The target is bacterial ribonuclease H: MVRGCFDGASRGNPGEACAGAFLEDQDGKVLWECSQYLGVRTNNEAEYEALLRLLEEARRRGVAELEVCGDSRLVVCQVNRQWKINLPHLRELASRAWELMEGMKVTLRWVPREQNARADALSNRALDERKRG

The starting binder is: DEEFIKIFNEFQEIVKKEFPDVNYNLDFYLPYRIIYAGFEVKDEKTLERAIDLYKRMYKFLKGKGILLISPIEGEEWEKKFDKIVKEFKKSQ

Modelled complex:
Amino acid sequence: MVRGCFDGASRGNPGEACAGAFLEDQDGKVLWECSQYLGVRTNNEAEYEALLRLLEEARRRGVAELEVCGDSRLVVCQVNRQWKINLPHLRELASRAWELMEGMKVTLRWVPREQNARADALSNRALDERKRG
Amino acid sequence: DEEFIKIFNEFQEIVKKEFPDVNYNLDFYLPYRIIYAGFEVKDEKTLERAIDLYKRMYKFLKGKGILLISPIEGEEWEKKFDKIVKEFKKSQ
Repeated sequence: MVRGCFDGASRGNPGEACAGAFLEDQDGKVLWECSQYLGVRTNNEAEYEALLRLLEEARRRGVAELEVCGDSRLVVCQVNRQWKINLPHLRELASRAWELMEGMKVTLRWVPREQNARADALSNRALDERKRG
Repeated sequence: DEEFIKIFNEFQEIVKKEFPDVNYNLDFYLPYRIIYAGFEVKDEKTLERAIDLYKRMYKFLKGKGILLISPIEGEEWEKKFDKIVKEFKKSQ
């Protein structure tokens, strides 16, 4: 089973934002990583964009079954249809996620921030590199 | 829309100061000038604090934007919040 984690980071809300994500196989071998600057976004937008990039890559690879973890309770609960989505732009992002999940069995779970360190490092890497540039 | 973003940033500071012990999620939507705050409500005291914030910000934001405050979990908390806010708006 392929497994992945995502994290969105921003410096301010809204602020300079980046997406971090990765995929790994069942043995923990990293299959793919993403560290991408997003421009100025809200915290929630950054989290959603990180999830979308993970789902896009899993779909491109033909992954049939995927376990996904993230530390955004809002994104996890909204995509799992446990919370209603009040903001139109988040509704659009969730719809894109649902579309990408079609034909793929996705288990999306929340984890505490401390258990999402790799994705967090990827999101912060792009922000740190941009500021130093 | 720099004015709206400044208002949102000010709102964020108010929430950070007044709700240091509560998990919350803050967001906005520029096309409709919506400011959103979701609060993890676990008791009546936190609900009352969220209602108080709503009432204070409602008047401040009139003509400048729309305020949405919602309990993140708990349909019963959401119903209580909505009922009280609806009555408040009628009295305005």

Nothing here is measured: every structure and every outcome is a computed prediction.

The first variant puts valine in place of Ile5 and tyrosine in place of Phe8, in the binder's first helix, where the old residues rest against the target's Pro14 and Asn13, respectively. Against the starting design, our running best, the pair is predicted to make a poorer binder. No reliable binding arrangement emerges to explain why, and both edits are dropped.

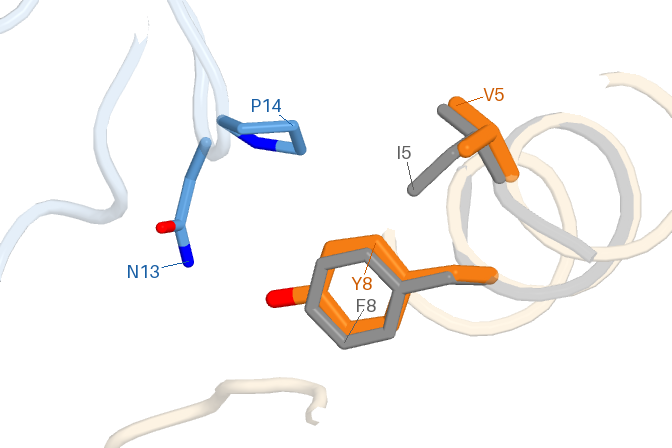
Valine in place of Ile5 and tyrosine in place of Phe8, overlaid on the earlier pose, with old side chains gray, new ones orange, and target Asn13 and Pro14 blue. The close-ups each come from a single predicted structure, whose polar contacts are dashed; the description keeps to bonds found in a majority of the models.

Next, valine in place of Ile5 comes with phenylalanine in place of Asn25, a first-strand residue that hydrogen-bonds to target Asn44 and contacts target Leu74. If we introduce these edits, we see looser predicted binding, with no dependable pose. Phenylalanine's side chain cannot form that hydrogen bond, which may matter, but the valine could also be responsible.

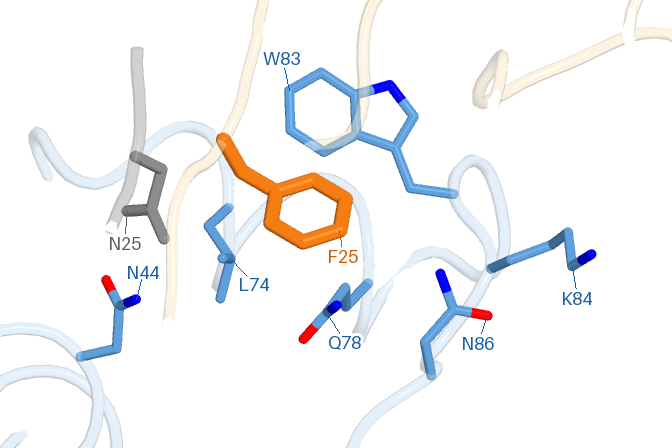
Phenylalanine in place of Asn25, with target Asn44, Leu74 and Trp83.

Now take glutamate in place of Gln12, which grazes target Asn13, and aspartate in place of Glu73, a loop residue lying against target Trp83. Per the model, this probably impairs recognition of the target. The binder's placement becomes uncertain, so contacts cannot tell us which edit is at fault.

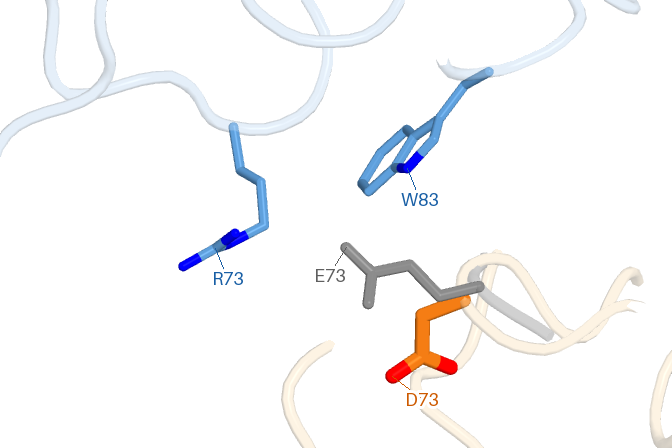
Aspartate in place of Glu73, overlaid on the earlier pose, with target Arg73 and Trp83.

Another variant combines aspartate in place of Gln12, phenylalanine in place of Tyr29 and serine in place of Ile72. The old residues meet the target at Asn13, at Pro88 and His89, and at Trp83, respectively. Against the running best, the result is predicted to be a far poorer binder. There is no trustworthy pose to interpret, and the starting design stays.

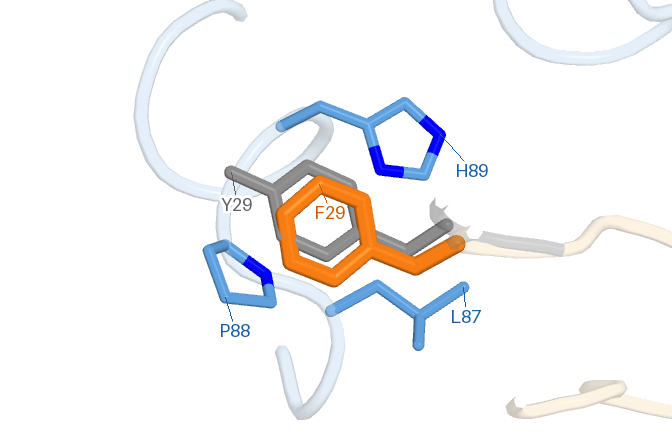
Phenylalanine in place of Tyr29, with target Leu87, Pro88 and His89.

Consider alanine in place of Ile72 alone, trimming the third-strand side chain that leans on target Trp83. With this edit we see much tighter predicted binding, and the variant becomes the running best. Ala72 still contacts the tryptophan, while binder Ile5 leaves target Pro14. A methyl group may let this design settle more comfortably against the bulky ring, though the contacts alone do not explain so large a gain.

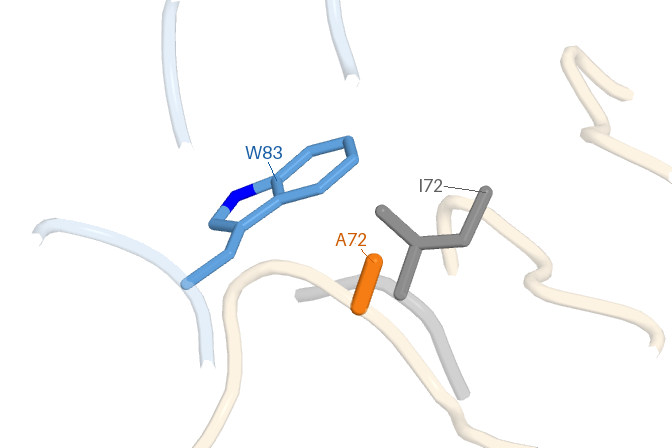
Alanine in place of Ile72, with target Trp83.

On this background come tryptophan in place of Phe8, glutamine in place of Phe28 and leucine in place of Tyr29. Phe8 touches target Asn13 and Pro14, Phe28 touches target Pro14 and Thr42, and Tyr29 touches target Pro88 and His89. Per the model, these edits probably impair recognition severely, and no clear pose remains. Aromatic rings stack well on proline, so altering these pairings together is a plausible cause.

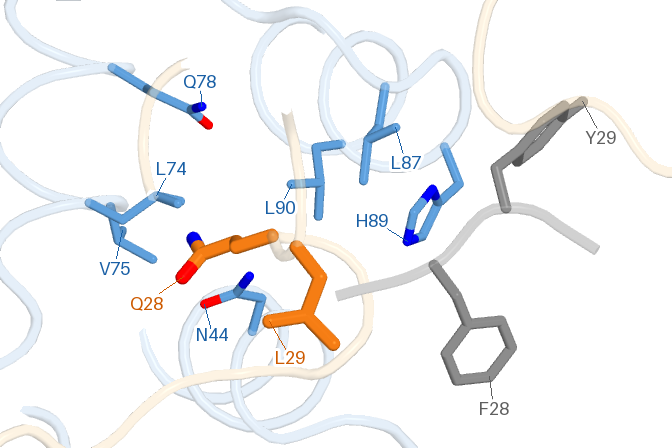
Glutamine in place of Phe28 and leucine in place of Tyr29, overlaid on the earlier pose, with target Asn44, Leu87 and His89.

The next variant has asparagine in place of Asp27, valine in place of Phe28 and lysine in place of Glu73. Asp27 hydrogen-bonds to target Asn44 and contacts target Thr42 and Leu87, Phe28 covers target Pro14 and Thr42, and Glu73 brushes target Arg73 and Trp83. Against the running best, this is predicted to leave a much poorer binder. Its placement is unresolved. Losing a ring, losing an acidic hydrogen-bond acceptor and bringing a positive charge near arginine could each contribute.

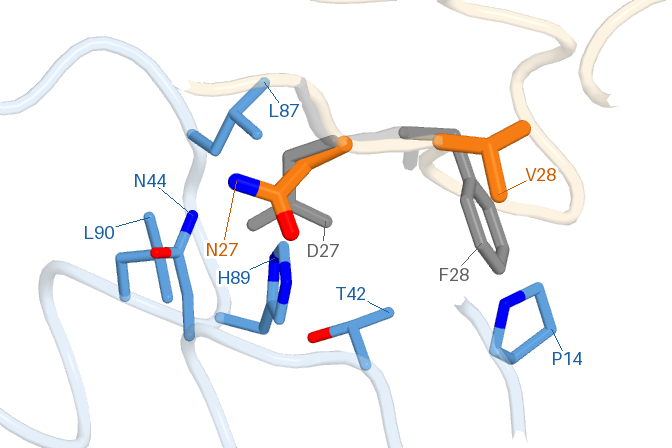
Asparagine in place of Asp27 and valine in place of Phe28, overlaid on the earlier pose, with target Pro14, Thr42 and Asn44.

Take alanine in place of Gly65, a loop residue without lasting target contact, and asparagine in place of Ser70, which skims target Asn86 from the third strand. If we introduce both, we see tighter predicted binding, and both are carried forward. Ala65 stays out of contact, and Asn70 lightly meets target Lys84 and Asn86. Binder Tyr32 gains contact with target Pro88, while binder Phe8 loses target Asn13. The benefit may be indirect, perhaps from a less flexible loop, but neither edit is tested alone.

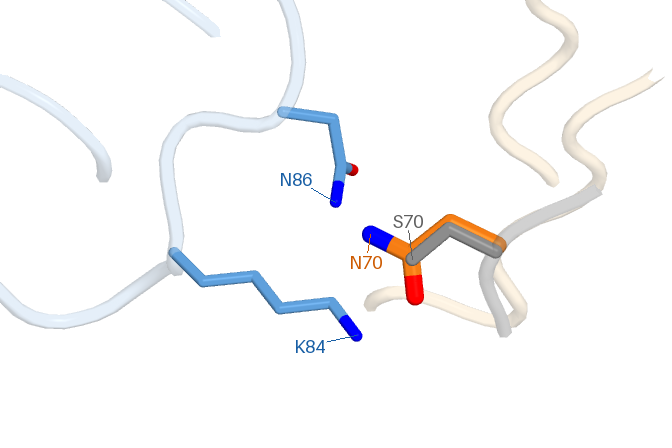
Asparagine in place of Ser70, with target Lys84 and Asn86.

Now tyrosine in place of Asn25 accompanies glutamine in place of Glu78. Asn25 engages target Asn44 and Leu74, and Glu78, in the third helix, forms a salt bridge with target Lys84. Per the model, the pair probably does great harm to recognition. Tyr25 lies against target Leu74 and Trp83 without bonding to Asn44, and Gln78 offers the lysine only a hydrogen bond. The binder shifts: its Asn23 reaches target Arg73 and Trp83, while its Phe8 and Gln12 release target Pro14 and Asn13. The new contacts apparently fail to repay the lost ones.

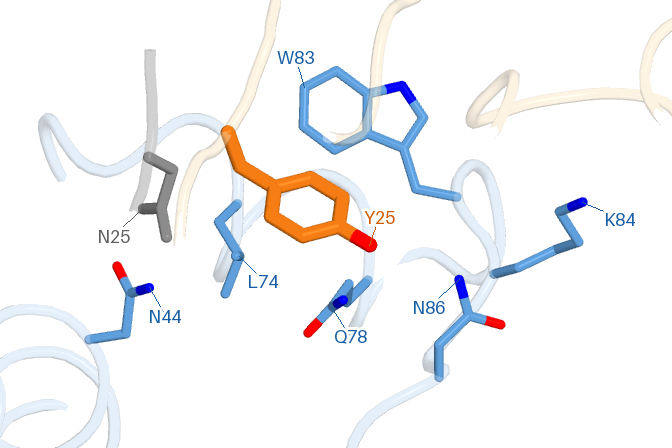
Tyrosine in place of Asn25, with target Asn44, Leu74 and Trp83.

Aspartate in place of Glu73 now comes alone, shortening a side chain in faint contact with target Arg73 and Trp83. Against the running best, it is predicted to leave the binder essentially unchanged, and it is not kept. Asp73 contacts and hydrogen-bonds to the tryptophan, but binder Tyr32 and Ile34 lose target Pro88 and Leu87, so gains and losses may cancel. This hints that glutamate at binder position 12 was the costlier half of the earlier pair, although the background differs.

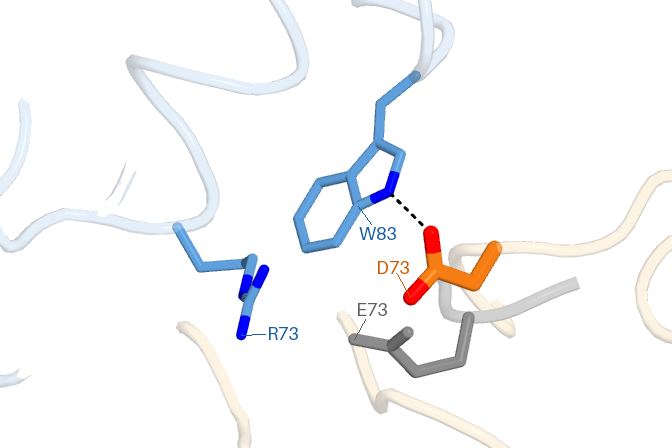
Aspartate in place of Glu73, with target Arg73 and Trp83.

Leucine in place of Ile7 alters a first-helix position with no persistent target contact. If we introduce it, predicted binding holds about steady, and the running best stays. Leu7 makes no lasting contact either, as expected for a swap between similar side chains. Binder Tyr32 and Ile34 again lose target Pro88 and Leu87, suggesting those contacts matter little.

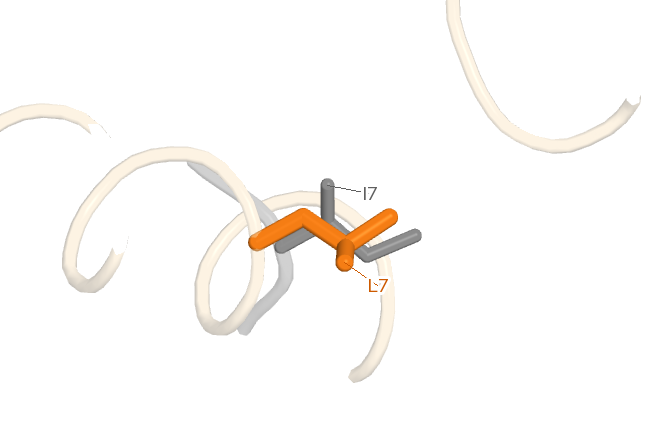
Leucine in place of Ile7, with no target residue near enough to draw.

In the first strand, we next have isoleucine in place of Leu26, whose backbone hydrogen-bonds to target Asn13, and isoleucine in place of Tyr29, which sits against target Pro88 and His89. Per the model, recognition probably suffers greatly, and no convincing pose is found. Branching close to the backbone might disturb the strand's fit, or the missing ring might be the cost.

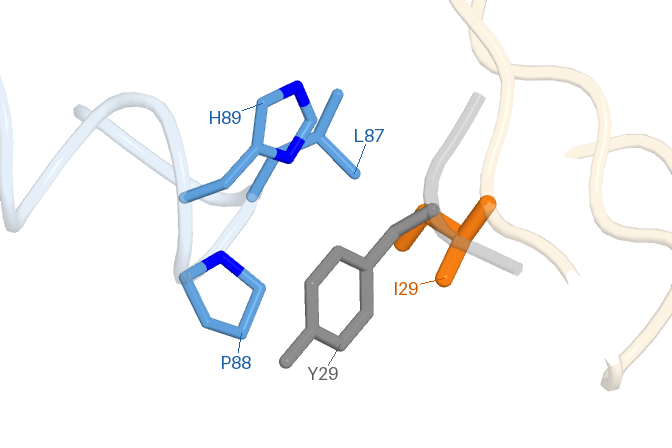
Isoleucine in place of Tyr29, with target Leu87, Pro88 and His89.

Histidine in place of Phe8 exchanges the ring that currently rests on target Pro14. Against the running best, this single edit is predicted to give a far poorer binder. His8 hydrogen-bonds to the backbone of target Asn13, but the proline contact goes, as does that of binder Ile34 with target Leu87. The position seems to prefer phenylalanine's nonpolar ring, and a new hydrogen bond does not make up for its loss.

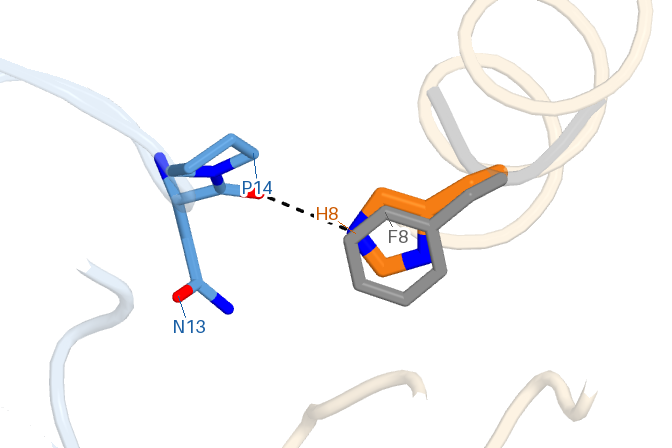
Histidine in place of Phe8, with target Asn13 and Pro14.

Another variant carries threonine in place of Leu26, alanine in place of Asp27 and leucine in place of Tyr29. The old residues meet the target at Asn13, at Asn44 and Leu87, and at Pro88 and His89, respectively. With these edits we see far looser predicted binding and no settled pose. Alanine cannot reproduce the aspartate's hydrogen bond and leucine lacks a flat ring, but their effects cannot be separated from each other or from threonine's.

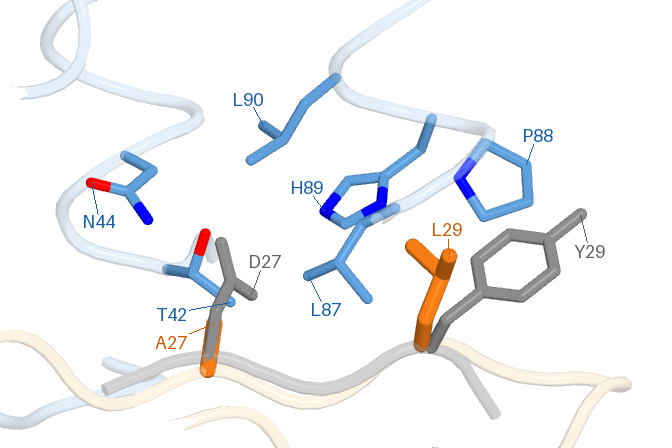
Alanine in place of Asp27 and leucine in place of Tyr29, overlaid on the earlier pose, with target Asn44, Leu87, Pro88 and His89.

Consider aspartate in place of Tyr29 and glutamate in place of Tyr32. Both tyrosines contact target Pro88, and Tyr29 also reaches target His89. Per the model, the pair probably weakens recognition sharply. Asp29 retains only the proline, which Glu32 hardly reaches. Binder Asp27 and the backbone of binder Phe28 gain hydrogen bonds to target His89, and binder Phe8 regains target Asn13. Even so, acids that prefer water are likely poor substitutes for rings over a nonpolar proline.

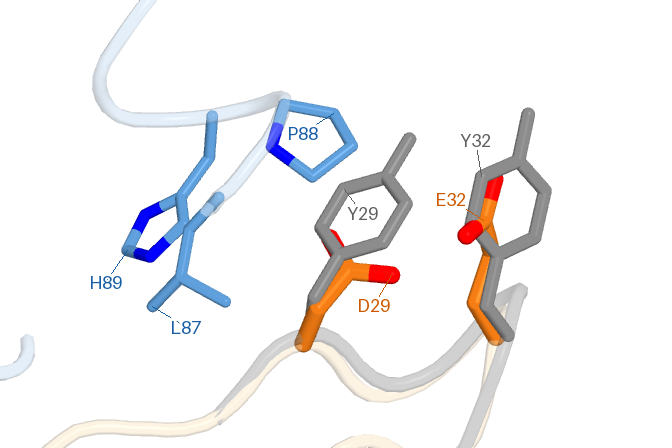
Aspartate in place of Tyr29 and glutamate in place of Tyr32, with target Leu87, Pro88 and His89.

Now take leucine in place of Ile5, glutamine in place of Asn9 and isoleucine in place of Gly38. Asn9 grazes target Asn13, while Ile5 and the second-strand Gly38 have no regular target contact. Against the running best, this is predicted to make a better binder, and all three edits are kept. Gln9 hydrogen-bonds to the backbone of target Asn13, Ile38 meets target Trp83, and Leu5 remains out of contact. Binder Tyr36 gains a hydrogen bond to target Asn86, binder Glu40 contacts target Trp83, and binder Glu73 forms a salt bridge with target Arg73. Meanwhile, binder Phe8, Asp27 and Tyr29 lose packing against target Pro14, Asn44 and His89, respectively. Glutamine's reach and isoleucine's nonpolar bulk may both help, though no edit can be credited alone.

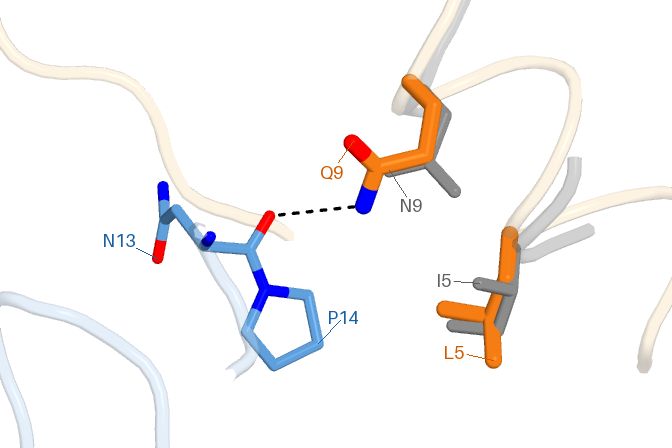
Glutamine in place of Asn9 and leucine in place of Ile5, with target Asn13 and Pro14.

Isoleucine in place of Ala72 restores the original residue where alanine touches target Trp83. If we introduce it, we see roughly steady predicted binding, so alanine stays. Ile72 contacts the same tryptophan. Alanine's earlier advantage therefore seems to depend on context, perhaps fading once binder Ile38 and Glu40 also engage that ring.

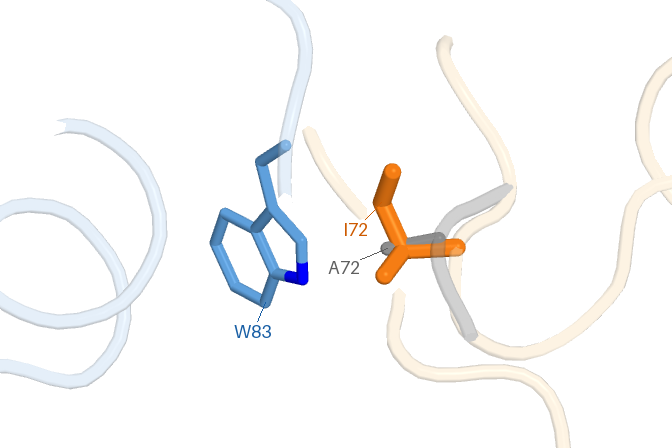
Isoleucine in place of Ala72, with target Trp83.

The overall best design carries Leu5, Gln9, Ile38, Ala65, Asn70 and Ala72. Its interface is modelled with confidence, and it is predicted to bind far better than the start.

Its sequence is: DEEFLKIFQEFQEIVKKEFPDVNYNLDFYLPYRIIYAIFEVKDEKTLERAIDLYKRMYKFLKGKAILLINPAEGEEWEKKFDKIVKEFKKSQ

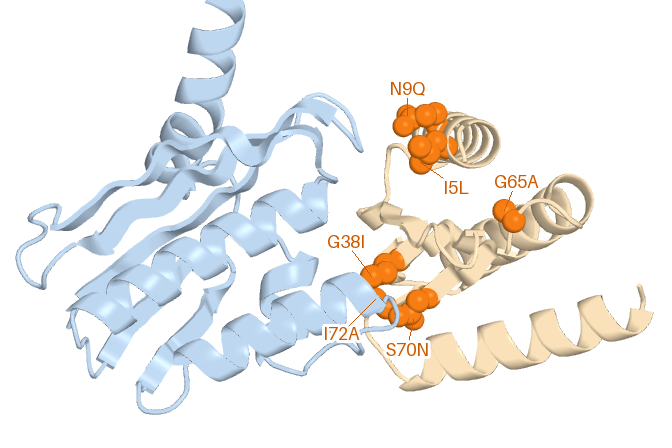
The whole final complex, with the target pale blue, the binder pale orange and side chains that differ from the start as orange spheres.

For this target, the predictions favor a binder whose first strand pairs small polar side chains with aromatic ones. Asn25 and Asp27 hydrogen-bond to target Asn44, the backbone of Leu26 bonds to target Asn13, Phe28 covers target Pro14 and Thr42, and Tyr29 covers target Pro88. These positions were edited only in combinations, so the evidence supports the group more firmly than any member. In the first helix, the favored design has phenylalanine at position 8, with glutamines at 9 and 12 hydrogen-bonding to target Asn13.

Elsewhere, the predictions favor nonpolar contact with target Trp83, supplied by Ile38 and by Ala72, for which isoleucine serves about equally in the final setting. Binder Tyr36 engages target Asn86 and Leu87. Acidic residues meet the target's positive charges, with binder Glu40 and Glu73 facing target Arg73, and binder Glu78 facing target Lys84. The predictions argue against histidine at binder position 8, and against combinations that put a bulky ring at 25, remove the acid at 27 or 78, place an acid at 12, or strip the aromatic rings from 28 and 29.